# Reading mutations in a minibinder against a DUF1638 protein

The target is a bacterial DUF1638 domain-containing protein.

Target sequence: MSDILVPHHTGKRVRVIACSVFKPVLRHFQLGRIQPGVRVTYLPSQLHNTPQKLEKRVLKEIISARRRNEATVCLYGQCFLDIDSFCERHGVIRVSGINCAEMLLGRKQFERLIDEAPGTYFLEQDLILNFEKYCLKPLDLEDEEMRKVFFERYQRLVYVRQPSDPDLLARVSELAQFLELPVETREADYSCLQARLVDSIARAHGTTPGQVSTESLPLR

Starting binder sequence: GKEETLDLIRGQLLRPPLGLTAEEVEEAHRVISSMEEVQSTEDPKELKFVFFKNFNKYERENQ

Structure prediction before any mutation:
Amino acid sequence: MSDILVPHHTGKRVRVIACSVFKPVLRHFQLGRIQPGVRVTYLPSQLHNTPQKLEKRVLKEIISARRRNEATVCLYGQCFLDIDSFCERHGVIRVSGINCAEMLLGRKQFERLIDEAPGTYFLEQDLILNFEKYCLKPLDLEDEEMRKVFFERYQRLVYVRQPSDPDLLARVSELAQFLELPVETREADYSCLQARLVDSIARAHGTTPGQVSTESLPLR
Amino acid sequence: GKEETLDLIRGQLLRPPLGLTAEEVEEAHRVISSMEEVQSTEDPKELKFVFFKNFNKYERENQ
Repeated sequence: MSDILVPHHTGKRVRVIACSVFKPVLRHFQLGRIQPGVRVTYLPSQLHNTPQKLEKRVLKEIISARRRNEATVCLYGQCFLDIDSFCERHGVIRVSGINCAEMLLGRKQFERLIDEAPGTYFLEQDLILNFEKYCLKPLDLEDEEMRKVFFERYQRLVYVRQPSDPDLLARVSELAQFLELPVETREADYSCLQARLVDSIARAHGTTPGQVSTESLPLR
Repeated sequence: GKEETLDLIRGQLLRPPLGLTAEEVEEAHRVISSMEEVQSTEDPKELKFVFFKNFNKYERENQ
């Protein structure tokens, strides 16, 4: 862990409330292990399938952090409606980003992929490994007619491959065959998320962004 | 229940979108949820099927 996340914690301690989909990237950054004054609470990624439940759980964690006199950073895409207004009302800093795919790919690559095919369904390690629990069963996708209706609006799958991923290509291929969609693999690029996270944490500590350099976060 | 199923549907519309903004997703949800077919459906599987069938139609008509 670089010295950007260490040397002068003079503000409030920071609680990062994060979707567990971000566990690999936050481990890659070594966030919460060697950064004094920063701790991470993960919520199950399944919650973003139920936005109203997610909002309630996030609020519960915000209240808990407030009782511990911690400032809060929310690491979620647009996972429930009006999440930015929600964060403003509660004095919480949300790490900027559209969704987990954009945050893991970077803005330019995400936008290019959507421009090429608006019907792009993004996959990442957590969803791939938990597809049965998160999608297959809850959405009744074992039923062919349900699969056709749900995936009618999609043109392709894109697997966002992260540096620490196990070899998932066989599972991705099986999933693509099951969903009857072509699949492409794209490499994650953490540089945008890294910069956004550094900025958000710095603001939560009460320091200016200029005091928390992106050069100090662990390089890939 | 019906409310939990509608929350699941909303969650799917917010996940990697077909180029839809969160505002567009919410508008689609409001319009689709007001349809008689969706309002009358109590079976969770049927509710999901009817919703996405009507969502696909809505999306085509608003392209």

All complexes here are modeled, and the binding outcomes are predicted from them rather than measured.

## 1. N56R

Should the N56R variant bind worse than the starting sequence? No, it is predicted to bind about the same. In binder helix 4, N56 hydrogen-bonds to target E152 and the V149 backbone. Arginine trades the E152 bond for one to the target's F150 backbone, apparently an even exchange. N56 stays.

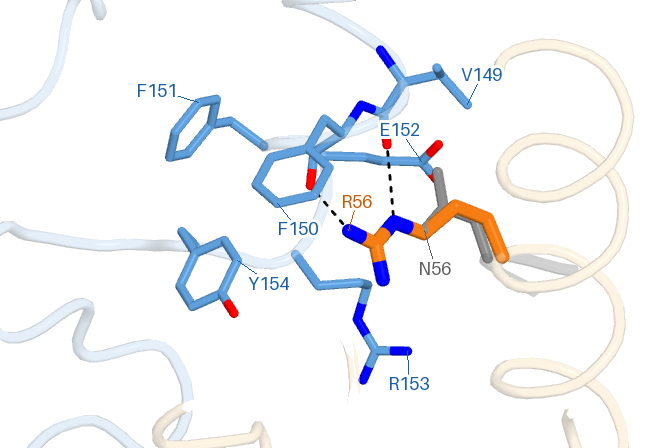
N56R, with the old side chain gray, the new one orange and target residues V149 through Y154 blue. These views use one predicted model apiece and draw its polar contacts as dashes; the description keeps to bonds found in a majority of the models.

## 2. E3R

Is E3R an upgrade or a downgrade for binding? A predicted downgrade, so E3 stays. Neither side chain at this helix 1 position holds a steady target contact, leaving no direct explanation. Elsewhere, binder E26 loses its contact with target L81.

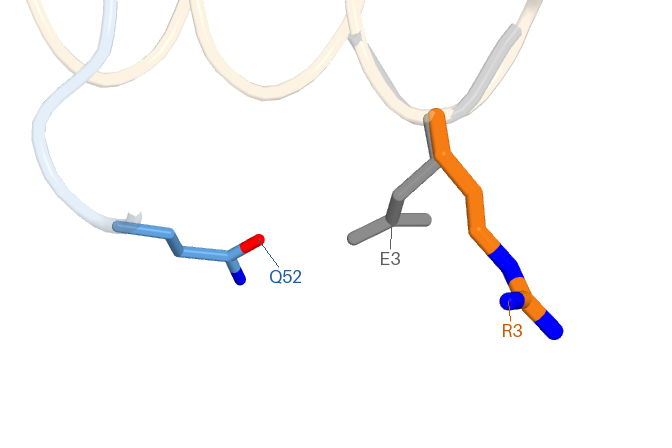
E3R, shown with target Q52.

## 3. L18A

Does L18A improve recognition of the target? Yes, predicted recognition improves, and this variant becomes the parent sequence. The binder's loop leucine rests against target G119, R153 and Y154, whereas alanine makes no lasting contact. The contacts alone do not explain the gain.

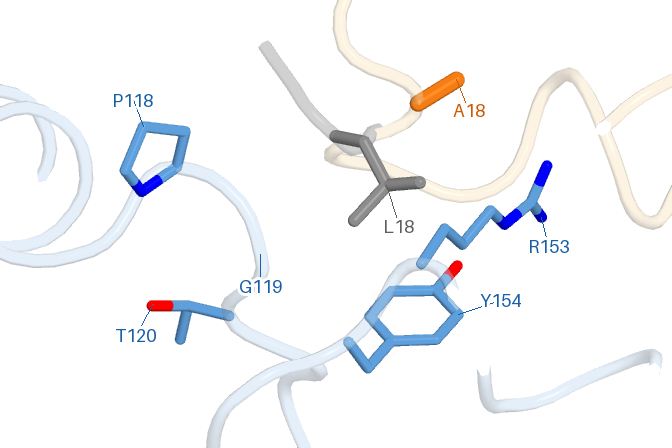
L18A, with target P118, G119, T120, R153 and Y154.

## 4. P16Q

Does binding survive P16Q intact? No, it is predicted to weaken, and the parent keeps P16. This loop proline lies against target N99. Glutamine instead meets target Y121 and Y154 and hydrogen-bonds to the F122 backbone. These additions may not repay the loss of proline's rigidity in this version of the loop.

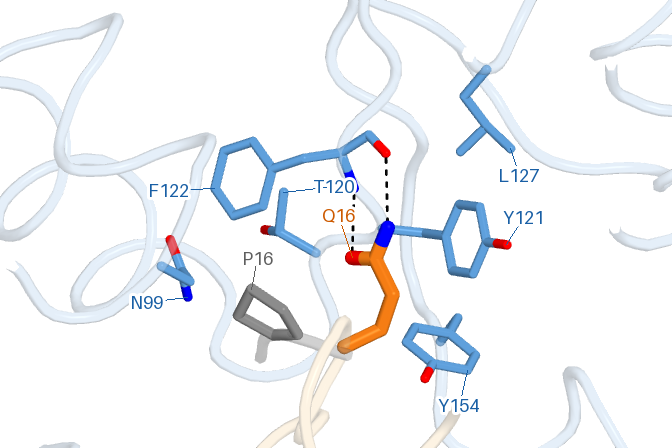
P16Q, with target N99, Y121, F122 and Y154.

## 5. K48Y and R60K

Should pairing K48Y with R60K make binding worse? Yes, it is predicted to be far worse, and both helix 4 mutations are dropped. Binder K48 and R60 form salt bridges with target D140 and E152, respectively. Tyrosine swaps its bridge for hydrophobic packing, while K60 finds no steady partner. Lost charge pairing is a plausible cause, though this variant cannot divide the blame.

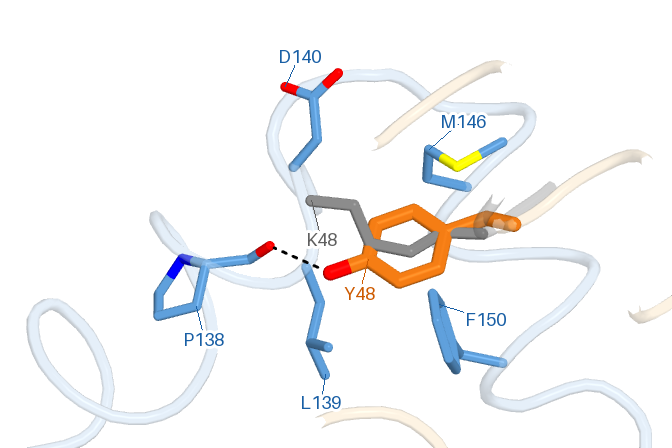
K48Y, with target P138, L139, D140, M146 and F150.

## 6. E59D

Is E59D a step up or down? A large step down in predicted binding, so it is set aside. In helix 4, E59 only grazes target R153, and the shorter aspartate has no steady contact. So small a change does not account for the size of the drop.

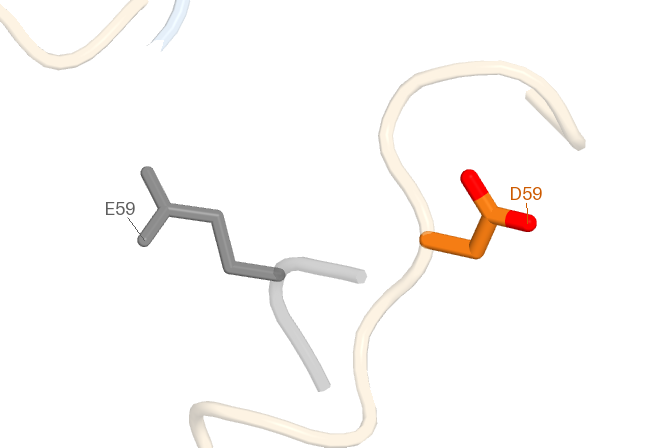
E59D, with the old binder overlaid on the new pose and no target residue near enough to draw.

## 7. K53M

Does K53M help the binder recognize its target? No, predicted recognition worsens sharply, and lysine stays. Binder K53, in helix 4, just brushes target V149, and methionine packs against it. Losing the charge or shifting the pose might outweigh that contact; binder E26 again leaves target L81.

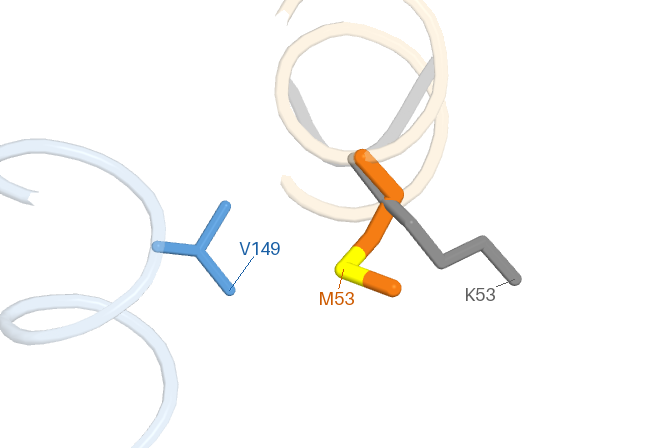
K53M, with target V149.

## 8. G11N and Q12R

Does binding hold up under G11N and Q12R together? Yes, it is predicted to be about the same, and the parent is unchanged. In helix 1, N11 adds hydrogen bonds to the backbones of target H48 and C79. Binder R12 keeps glutamine's bond to target N49 and adds bonds to H48 and the Y134 backbone, but leaves F150. The new bonds may only offset the cost of stripping water from polar groups.

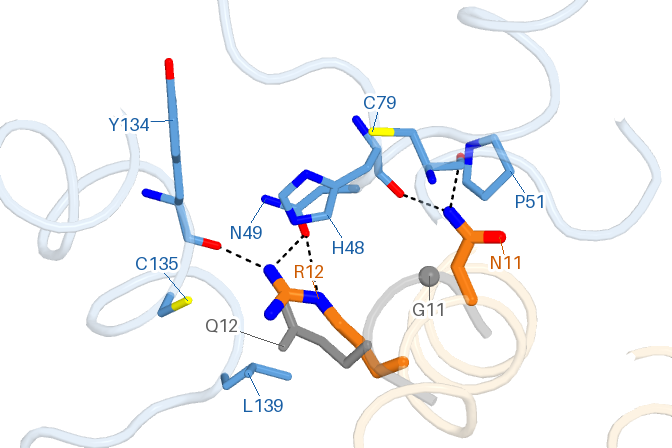
G11N and Q12R, with target H48, N49, C79 and Y134.

## 9. E3Y and F49L

Should a variant with E3Y and F49L bind worse than the parent sequence? No, it is expected to bind about as well, and neither mutation is kept. Binder Y3 hydrogen-bonds to target Q52, where glutamate had no steady partner. In helix 4, L49 covers target E145, M146 and V149 as phenylalanine does, suggesting that this patch does not need a ring.

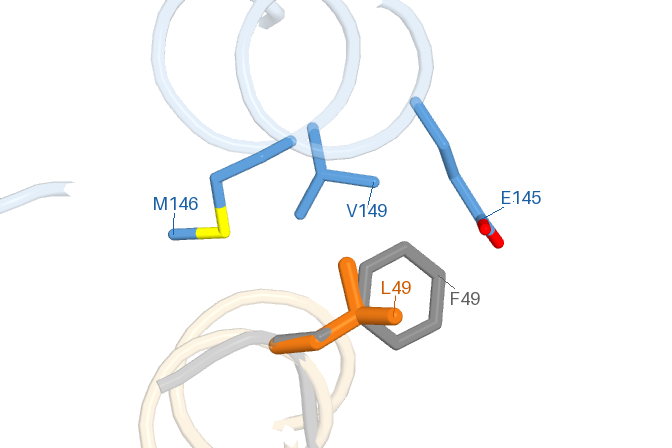
F49L, with target E145, M146 and V149.

## 10. P16Q and N56R

Is combining P16Q with N56R an upgrade or a downgrade? A large predicted downgrade, so the parent stands. Binder Q16 again trades target N99 for Y121, F122 and Y154. Binder R56 loses asparagine's hydrogen bonds to target V149 and E152, bonds to the F150 backbone and sits close to the positive R153. Repulsion there may compound the cost of P16Q alone.

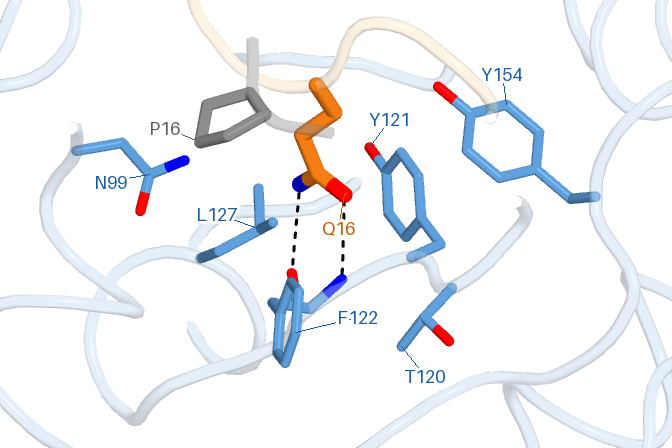
P16Q, with target N99, Y121, F122 and Y154.

## 11. G11H and F55W

Do G11H and F55W improve recognition? No, modeled recognition worsens, and both are discarded. Histidine leans on target P51, which glycine hardly reaches, but tryptophan in helix 4 loses phenylalanine's contact with target R153. Added bulk at either site could be responsible.

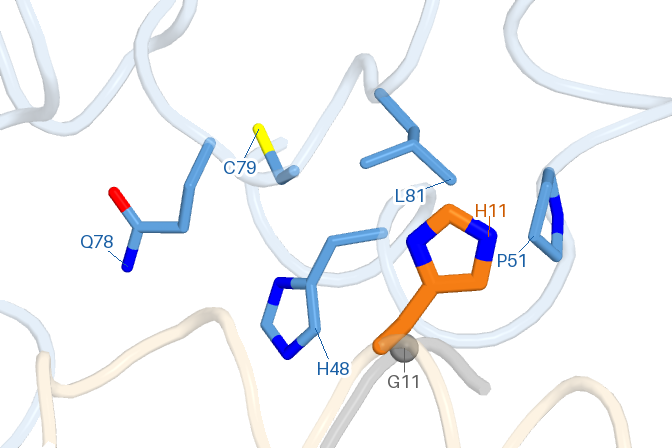
G11H, with target H48, P51, Q78, C79 and L81.

## 12. K48Y

Does binding withstand K48Y alone? No, it is predicted to weaken greatly, so K48 remains. Tyrosine preserves the hydrogen bond to the target's P138 backbone and settles against L139, M146 and F150, but cannot form the D140 salt bridge. The damage needs no help from R60K, which suggests that charge matters more here than extra packing.

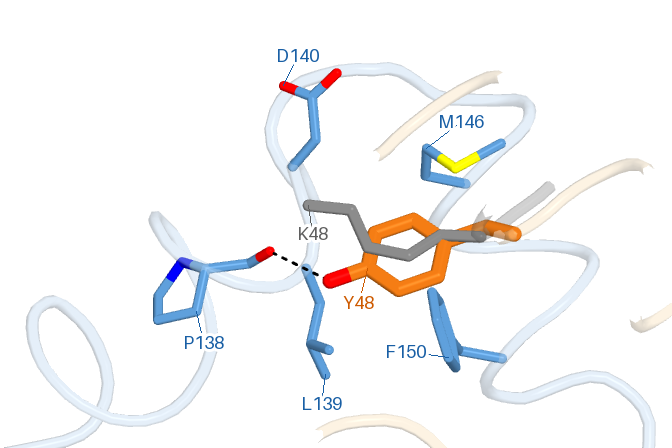
K48Y, with target P138, L139, D140, M146 and F150.

## 13. F49Y

Should F49Y bind worse than the parent sequence? No, its predicted binding is similar, and F49 is retained. Both rings sit against target E145, M146 and V149, so the added hydroxyl seems to contribute little.

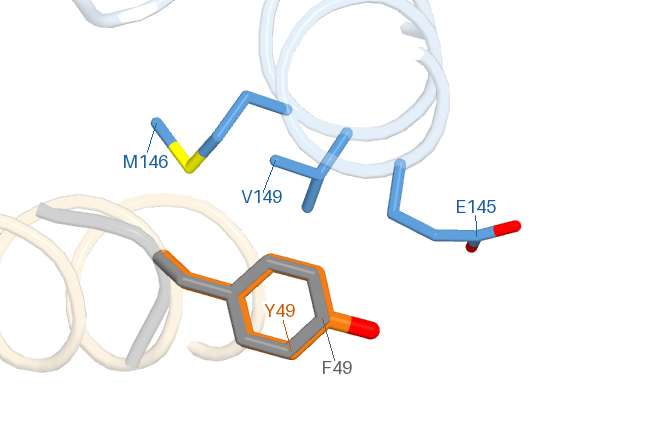
F49Y, with target E145, M146 and V149.

## 14. A18L and E59L

Are A18L and E59L together an upgrade or a downgrade? A predicted upgrade, and the pair is carried forward. Binder L18 regains target R153 and Y154, while L59 packs against R153, which glutamate only skimmed. Binder R15 also engages target H48 and L127.

Since A18L restores the original residue, this variant is simply the starting sequence plus E59L. It outranks a parent that already beat the start, which points to L59 as useful. Leucine probably suits the hydrocarbon portion of the target arginine.

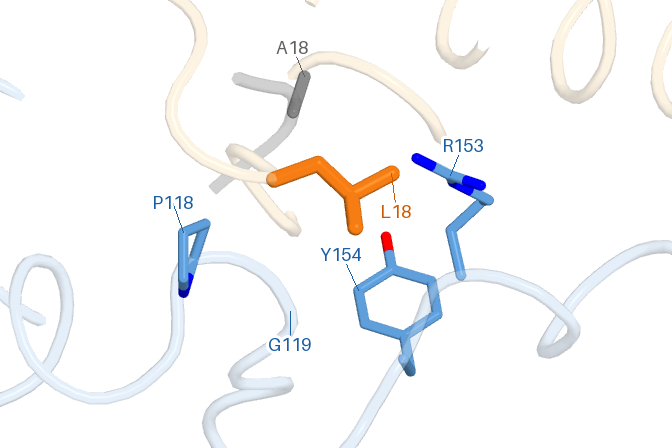
A18L, with target P118, G119, R153 and Y154.

## 15. E26Y

Does E26Y confer better recognition? No, predicted recognition is essentially unchanged, and E26 stays. Both residues reach from helix 2 to target L81. Tyrosine adds a hydrogen bond to that residue's backbone, with no evident benefit.

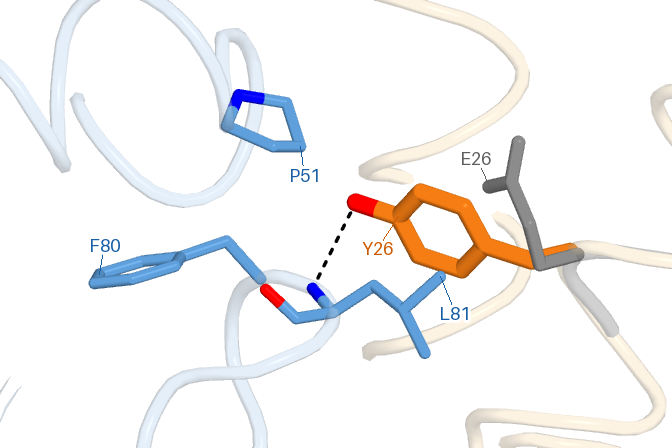
E26Y, with target P51, F80 and L81.

## 16. P16Q

Does binding survive P16Q in the parent carrying L18 and L59? Yes, and it is predicted to improve, so the mutation is kept. Here proline already lies against target Y121 and Y154. Glutamine preserves those contacts, hydrogen-bonds to the target's F122 backbone and bonds to Y154 through its own backbone. Binder R15 also gains a salt bridge with target E124.

The same mutation hurts the parent carrying A18 and E59. Perhaps glutamine pays off only when the loop is already seated against these tyrosines.

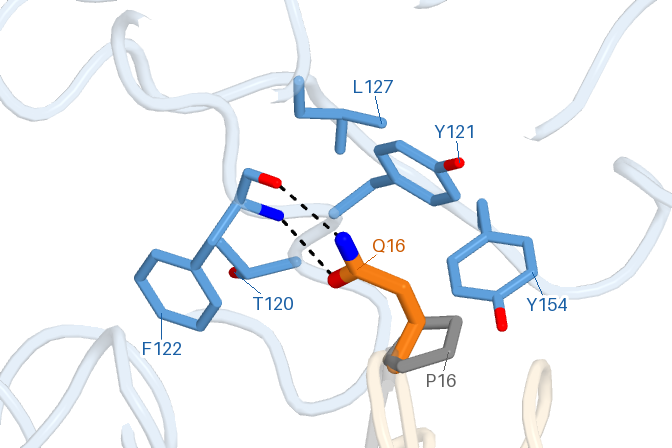
P16Q, with target T120, Y121, F122, L127 and Y154.

## What this target wants from a binder

The best design overall differs from the start by P16Q and E59L. It is predicted to bind far better, with a confidently modeled interface.

Final binder sequence: GKEETLDLIRGQLLRQPLGLTAEEVEEAHRVISSMEEVQSTEDPKELKFVFFKNFNKYLRENQ

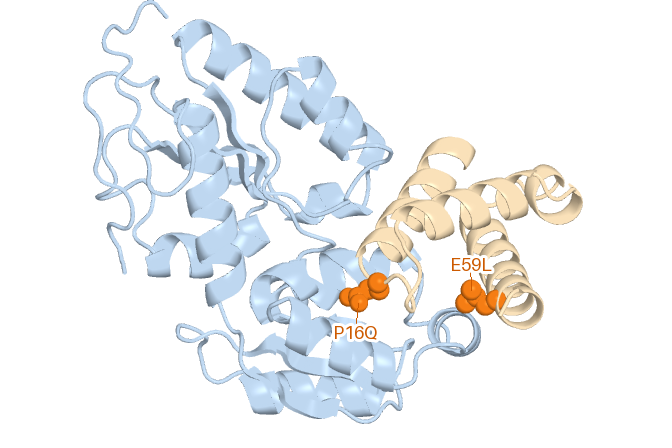
The final complex, with the target pale blue, the binder pale orange and the P16Q and E59L side chains as orange spheres.

In binder helix 4, the predictions favor hydrophobic contacts flanked by charge pairs. Binder F49 and F52 cover the target patch around M146, V149 and F150, and position 49 also accepts tyrosine or, alongside E3Y, leucine. Position 59 does best with leucine against target R153. Binder K45, K48 and R60 pair with target D143, D140 and E152, respectively, with the evidence strongest for K48, while binder N56 supplies hydrogen bonds.

In helix 1, the favored design sets L8 against target P138 and L139, and uses polar D7, Q12 and R15 to reach target Q52, N49 and E124. The following loop benefits from glutamine at position 16, but only in the tested background with L18 and L59.

The predictions argue against K48Y, K53M, E59D and E3R, and against combining G11H with F55W or P16Q with N56R. Most weakened variants lose the contact between binder E26 and target L81, a possible warning of a shifted pose. Extra contacts alone are a poor reason to keep a mutation, especially when they cost a salt bridge.